User: The target, an insect (Neoptera) thioredoxin domain-containing protein, has a tryptophan in a loop just before its paired cysteines. What surrounds it, and how does this minibinder start out?

Target: MQRLGIQTVRTSRSLLGSRLYTTAPAQEQVVPAAFKVQDHKDFDERVMNSKVPVIVDFFATWCNPCRMLTPRIETVVAEKQGKILLAKVDIDEHTDLALDYHVGSVPVLIAMKDGKVLERIVGLQDTDKLRQFVNKYAE

Starting binder: PPWFAGMSEEQFRQFGHWLMILYRRAAARPRPNERLLRAIAEILREMARLARGGPEFDRMAREFVREIRARQ

In silico complex, binder last:
């Protein structure tokens, strides 16, 4: 075993001797209802393979309507307490995803389940409309 | 018909400008993603053919398509 895990790794290892980790994060497994997609693997795991429906929010930092829509959809999705998730996709960072889903303007919300597109809505929406949209797919 | 054919004139221009910026950015990388470049170029060629962005934009789109074809 020639792993050079930095043995500096845990000076504390020595003092207590045996148990250096313990109760840490395993006790708190809160999965955020909303997240920003980091790469294709992240999209595959958290959107395509999600156990619950996912709203995909395609946005851009230069998009003023997006700045108004995203907080609204974040609020609505949070109300569902994990029965539906929100994945945020920056179209400038993930152009290939945007084109694959035929997103040529922002904002666009796409409801997805089991790797399939269920519905999309384009443009700024008020919160009541977003609740109707989300309630349709929240289990 | 292409999925972007139904865009308004303003949407068409915004989409085309966005793609042109992204094409130049992607082409300038040390190891360009050729699949992405071809996908963008194909869309831009169709946009130039549809000519839905108004006279100034449509001319610019045709010029851009000509420019990227000459580089290929």
């Amino acid at each position: 075993m020639q792993r050079l895990g930095i043995q500096t790794v845990r000076t504390s290892r020595s003092l207590l001797g045996s148990r250096l980790y313990t109760t840490a994060p395993a006790q708190e497994q809160v999965v955020p209802a909303a997240f920003k997609v980091q790469d294709h693997k992240d999209f595959d795991e958290r959107v395509m393979n999600s156990k619950v429906p996912v709203i995909v929010d395609f946005f851009a930092t230069w998009c003023n309507p997006c700045r108004m829509l995203t907080p609204r959809i974040e609020t609505v999705v949070a109300e569902k307490q994990g029965k539906i998730l929100l994945a945020k996709v920056d179209i400038d960072e993930h152009t290939d995803l945007a084109l694959d889903y035929h997103v040529g303007s922002v904002p666009v919300l796409i409801a997805m389940k089991d790797g399939k597109v269920l519905e999309r809505i384009v443009g700024l929406q008020d919160t009541d409309k977003l609740r109707q949209f989300v309630n349709k797919y929240a289990e | 018909p292409p999925w972007f054919a139904g865009m308004s004139e303003e949407q068409f221009r915004q989409f085309g400008h966005w793609l042109m910026i992204l094409y130049r950015r992607a082409a300038a990388r040390p190891r360009p993603n050729e699949r992405l470049l071809r996908a963008i170029a194909e869309i831009l060629r169709e946009m130039a053919r549809l000519a839905r962005g108004g006279p100034e934009f449509d001319r610019m789109a045709r010029e851009f398509v000509r420019e990227i074809r000459a580089r290929q």

Model: That tryptophan, Trp62, borders a site including the target's hydrophobic Ile91, Leu99 and Val103 and acidic Asp92, Asp96 and Asp100. The binder faces it with an N-terminal loop and two helices. Every structure and outcome discussed here is a computational prediction, not a measurement.

User: Binder Trp18, in the first helix, touches target Ile91, Thr95 and Leu99 and hydrogen-bonds to Asp92. What does Trp18 to Phe do?

Model: The mutant is predicted to bind more tightly and becomes the current lead. Phe18 meets target Trp62, Ile91 and the Val103 to Val106 stretch, so the smaller ring probably fits better. Binder Ile21 and Arg25 also reach Trp62, although Trp3, Met7 and Phe15 each shed a contact.

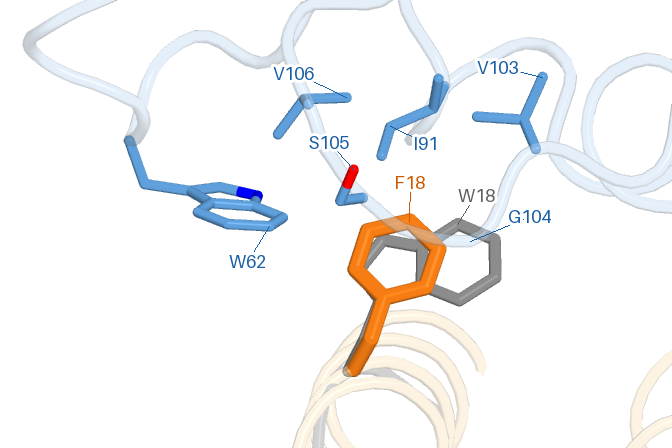
Trp18 to Phe near target Trp62, Ile91 and Val103, with the old side chain overlaid in gray, the new one orange and target residues blue. Only one of the repeated predictions is pictured each time, with dashes for its possible hydrogen bonds; a bond that most other predictions lack is treated as absent in the text.

User: From that mostly hydrophobic setting, what about Phe18 to Tyr?

Model: It ranks far worse, with no reliable placement on the target. The added hydroxyl may lack room or a hydrogen-bonding partner.

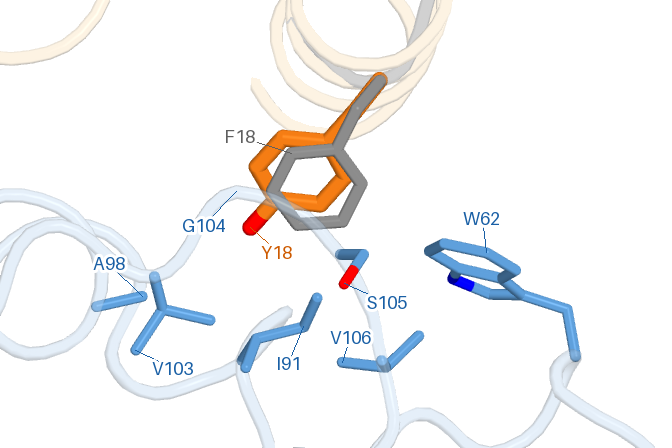
Phe18 to Tyr, overlaid on the earlier pose, near target Trp62, Ile91 and Val103.

User: Gln14, in the same helix, makes no steady target contact. And Gln14 to His?

Model: This is a better predicted binder, so His14 joins Phe18 in the current lead. The histidine has no consistent partner either, and binder Leu36 loses target Asp96. The contacts do not explain the gain.

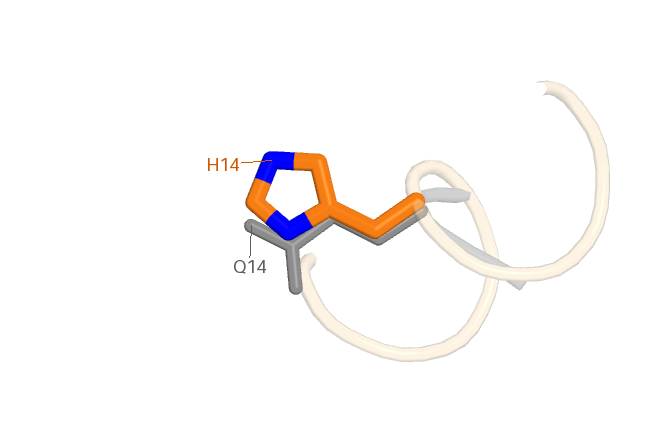
Gln14 to His, with no target residue close enough to draw.

User: First-helix Ile21 rests against target Trp62. How does Ile21 to Phe fare?

Model: The modelled interface deteriorates sharply. Phe21 still touches Trp62, but binder Phe18 loses that residue along with target Val103 and Val106. The extra bulk seems to dislodge the neighbouring ring.

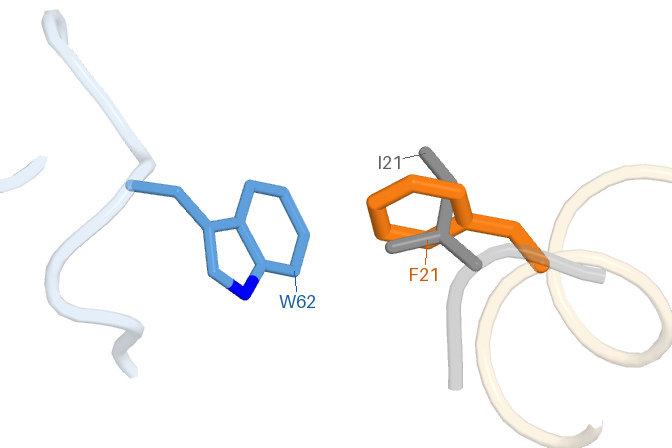
Ile21 to Phe beside target Trp62.

User: Arg25, a turn further on, touches target Trp62 and forms a salt bridge with Asp92. What of Arg25 to Lys?

Model: It is predicted to bind much more weakly. Lys25 touches both residues but forms no salt bridge. Positive charge alone appears insufficient, perhaps because arginine reaches further and offers more hydrogen-bond donors.

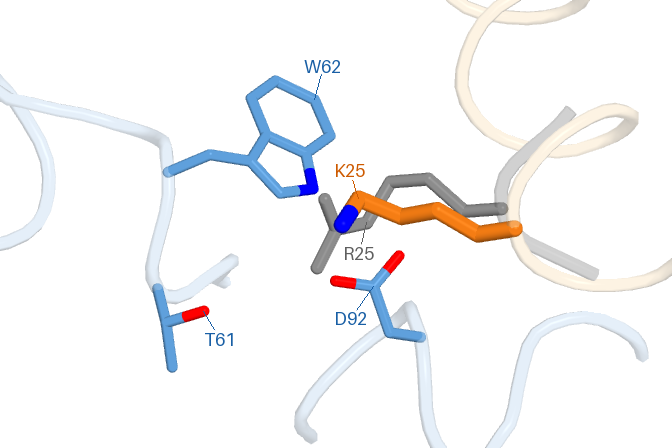
Arg25 to Lys near target Thr61, Trp62 and Asp92.

User: Back at the isoleucine against target Trp62, what does Ile21 to Tyr give?

Model: A far poorer predicted binder. Tyr21 keeps Trp62, and binder Arg29 gains a hydrogen bond to the target's Asp92 backbone, but Phe18 again loses target Val103 and Val106. Both aromatic replacements seem to disturb its seating.

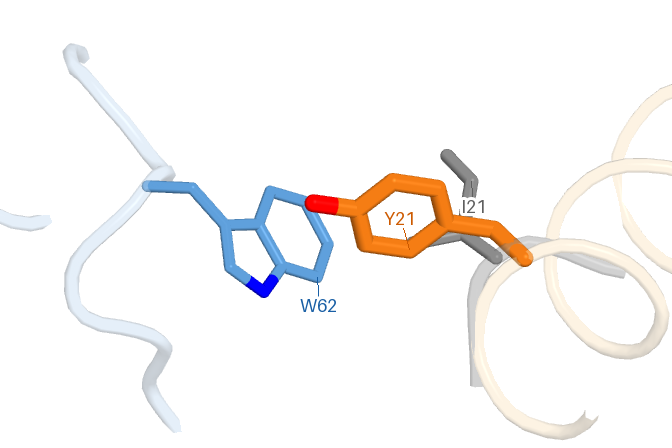
Ile21 to Tyr beside target Trp62.

User: Leu22, also in the first helix, lies against target Ile91 and Thr95. What happens with Leu22 to Gln?

Model: The modelled interface improves, and this mutant becomes the current lead. Gln22 stays against Thr95 and hydrogen-bonds to both it and target Asp92, suggesting that an amide suits this polar spot. The pose shifts too: binder Trp3 gains target Val103 and Gly104, Met7 regains Gly104, and Phe18 leaves that loop.

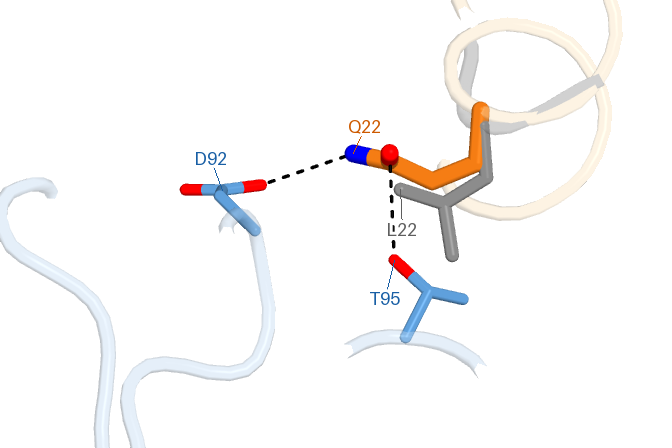
Leu22 to Gln near target Asp92 and Thr95, with the old binder overlaid on the new pose.

User: Trp3, in the binder's opening loop, now covers target His102, Val103 and Gly104. How about Trp3 to Tyr?

Model: That substitution is predicted to impair binding greatly. Tyr3 touches target Leu99 and His102 and hydrogen-bonds to the Leu99 backbone, but gives up Val103 and Gly104. Covering this loop probably takes the broader indole.

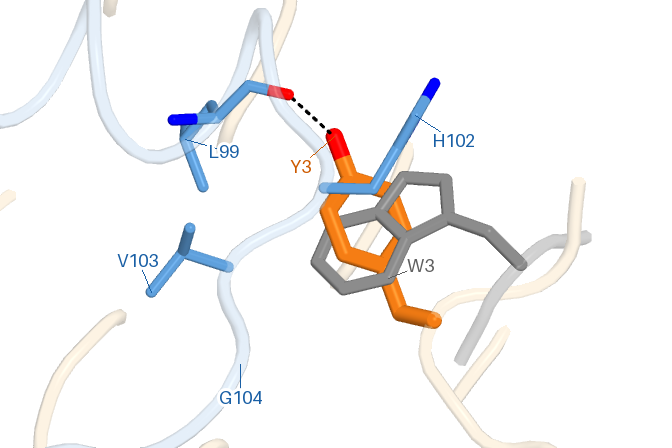
Trp3 to Tyr near target Leu99, His102, Val103 and Gly104.

User: In this pose Phe18 contacts target Trp62, Ile91 and Thr95. What about Phe18 to Met?

Model: The mutant ranks much worse. Met18 only grazes target Asp92 and Thr95. A flexible chain apparently cannot fill the space as a flat ring does.

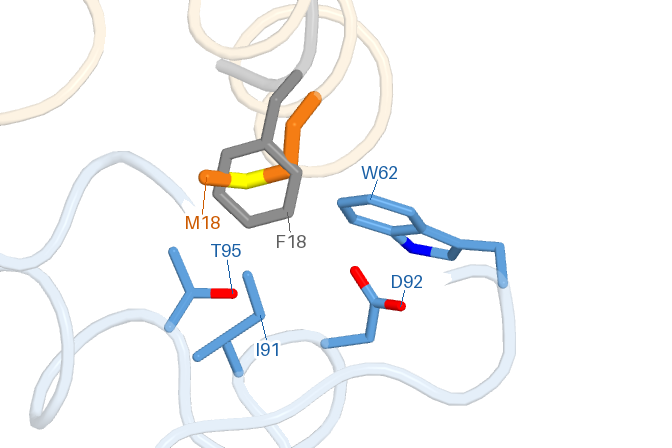
Phe18 to Met near target Trp62, Ile91, Asp92 and Thr95.

User: Met7, in the opening loop, touches target Gly104. What follows from Met7 to Pro?

Model: It is predicted to bind more weakly. Pro7 has no lasting target contact, and binder Phe15 and Leu19 both lose target Leu99. Proline's short reach and constrained backbone may unsettle the nearby packing.

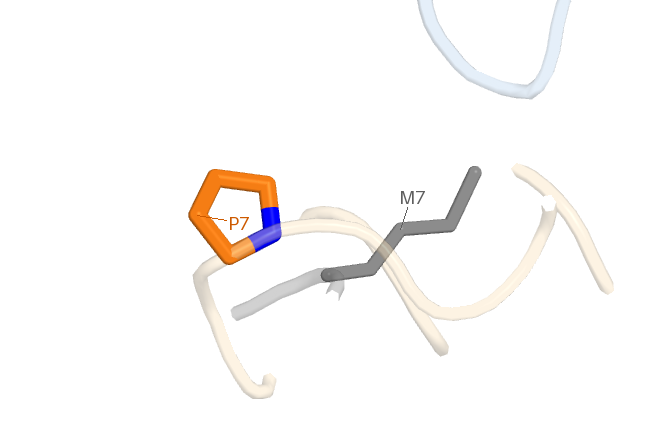
Met7 to Pro, with the old binder overlaid on the new pose and no target residue close enough to draw.

User: Ala39, in the second helix, just brushes target Leu99. And Ala39 to Leu?

Model: It ranks worse, although Leu39 now packs against Leu99. The contacts give no clear reason, but crowding is possible because other binder side chains already surround that leucine.

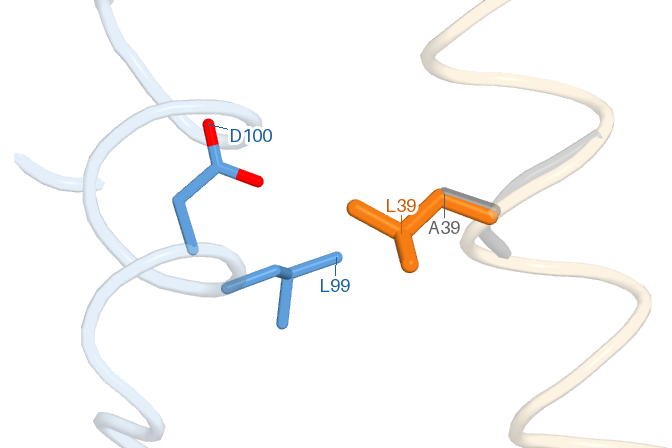
Ala39 to Leu near target Leu99 and Asp100.

User: First-helix Phe15 sits against target Leu99 and Gly104. What does Phe15 to Ser do?

Model: Predicted binding is severely impaired, and no convincing pose emerges. A small polar side chain would leave that hydrophobic surface uncovered.

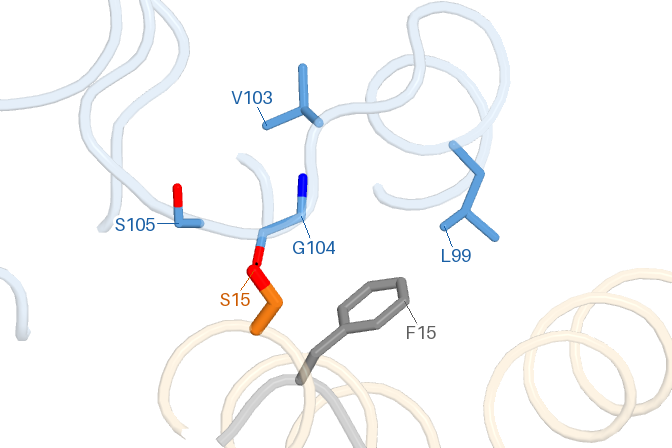
Phe15 to Ser near target Leu99, Val103, Gly104 and Ser105.

User: Leu19, a turn along, also touches target Leu99. How does Leu19 to Tyr compare?

Model: It is a much poorer predicted binder, with an uncertain position on the target. The long, rigid side chain may not fit there.

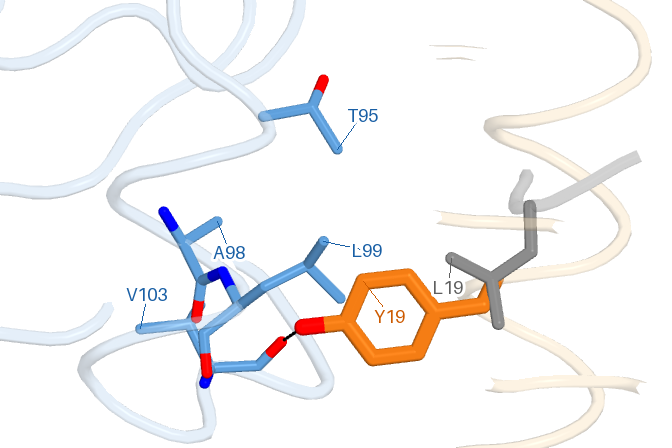
Leu19 to Tyr near target Thr95, Ala98, Leu99 and Val103.

User: Returning to the ring against target Trp62, Ile91 and Thr95, what about Phe18 to Leu?

Model: The modelled interface deteriorates greatly. Leu18 makes only glancing contact with target Trp62, Ile91 and Asp92. Given the tryptophan, tyrosine and methionine results, this position seems to need phenylalanine's particular size and shape.

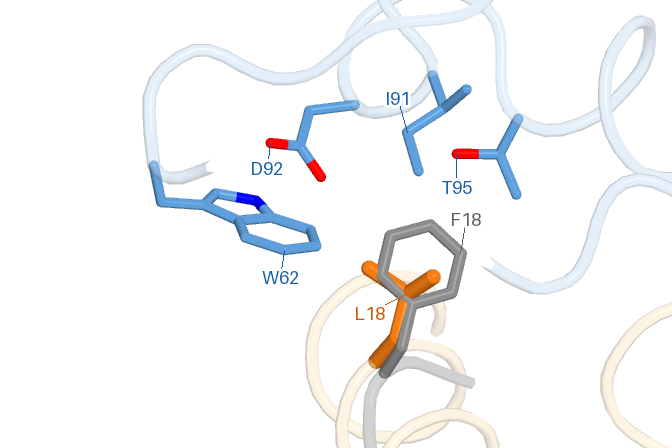
Phe18 to Leu near target Trp62, Ile91, Asp92 and Thr95.

User: Arg25 now holds target Asp92 by a salt bridge and a backbone hydrogen bond. What of Arg25 to Glu?

Model: It ranks far worse and finds no dependable pose. Glutamate cannot reproduce those bonds and would probably repel the aspartate.

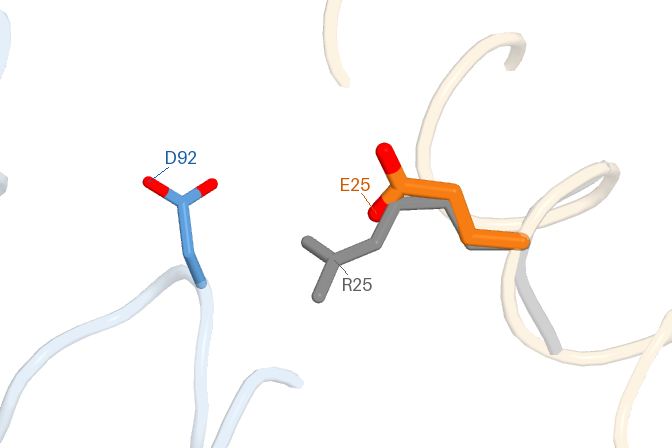
Arg25 to Glu, overlaid on the earlier pose, beside target Asp92.

User: At the leucine touching target Leu99, what does Leu19 to Ser give?

Model: This mutant is predicted to bind far more weakly, without a well-defined complex. Serine presumably removes hydrophobic packing against the target and perhaps within the binder.

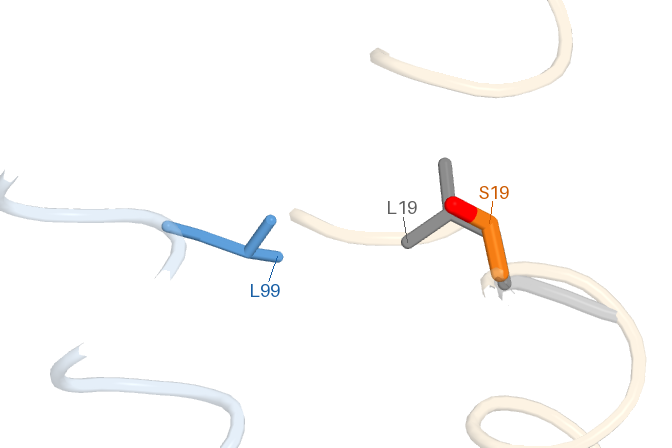
Leu19 to Ser, overlaid on the earlier pose, beside target Leu99.

User: And Phe15 to Met, replacing the ring against target Leu99 and Gly104?

Model: That is predicted to impair binding substantially. Met15 keeps Gly104 but loses Leu99, and binder Arg35 loses its salt bridge with target Asp100. Like serine, methionine seems unable to span the surface the ring covers.

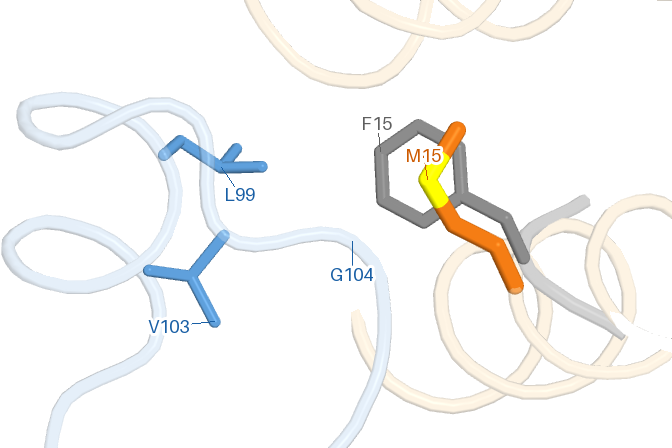
Phe15 to Met near target Leu99, Val103 and Gly104.

User: How does Leu19 to Phe fare at that contact with target Leu99?

Model: It ranks much worse, with no trustworthy binding arrangement. Since tyrosine and serine also fare badly, the space probably suits a medium-sized aliphatic side chain.

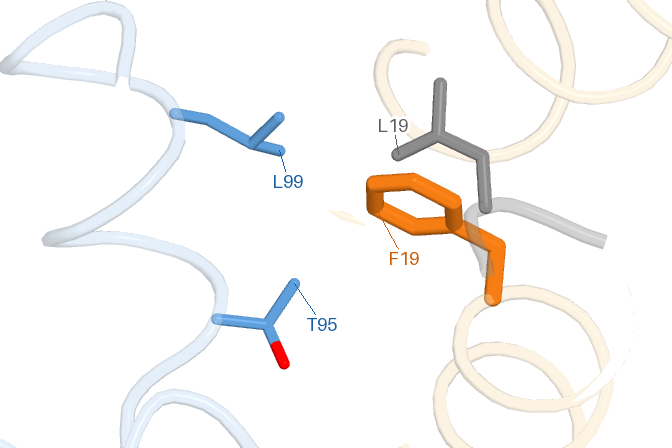
Leu19 to Phe near target Thr95 and Leu99.

User: Second-helix Ile40 only skims target Leu99. What about Ile40 to Tyr?

Model: The result is a far poorer predicted binder that cannot be placed with confidence. So slight a contact explains little, though tyrosine might disrupt packing between the binder's helices.

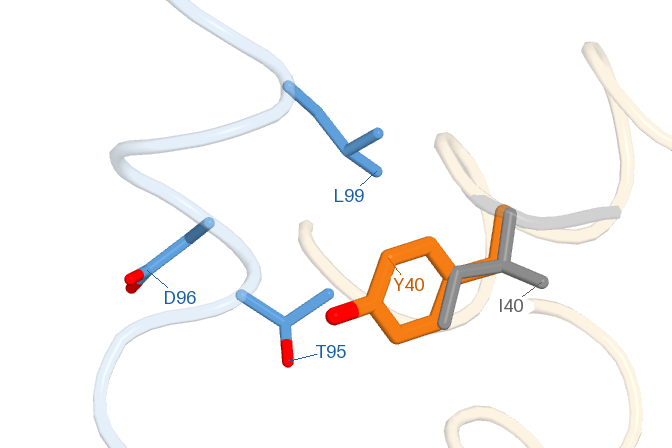
Ile40 to Tyr, overlaid on the earlier pose, near target Thr95, Asp96 and Leu99.

User: Which design is best overall, and what does this target want?

Model: The best carries Trp18 to Phe, Gln14 to His and Leu22 to Gln. It ranks far better than the start, with a confidently predicted interface.

Final binder: PPWFAGMSEEQFRHFGHFLMIQYRRAAARPRPNERLLRAIAEILREMARLARGGPEFDRMAREFVREIRARQ

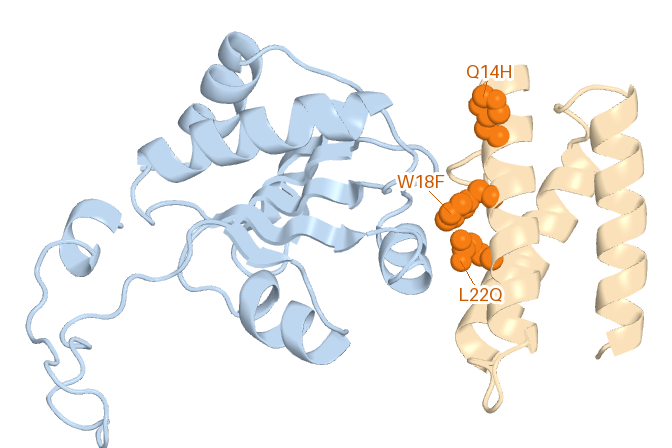
The whole final complex, target pale blue and binder pale orange, with side chains that differ from the start as orange spheres.

The predictions favor closely fitted hydrophobic packing: binder Phe18 against target Trp62, Ile91 and Thr95, and binder Phe15, Leu19 and Ile43 around target Leu99. Over the target's His102 to Gly104 loop, they favor the binder's broad Trp3 and flexible Met7.

At the polar spots, they favor binder Gln22 hydrogen-bonding to target Asp92 and Thr95, and arginine specifically at position 25 for Asp92. Binder Arg35 pairs with target Asp100 and Leu36 rests on Thr95 and Asp96, though neither is varied here, nor is Ile43. His14 is preferred for reasons that remain unclear.

The predictions argue against aromatic rings at binder positions 19, 21 and 40, extra bulk at 39, proline at 7, lysine or glutamate at 25, and smaller side chains in place of the rings at 3, 15 and 18. Even adding a hydroxyl to Phe18 is disfavored.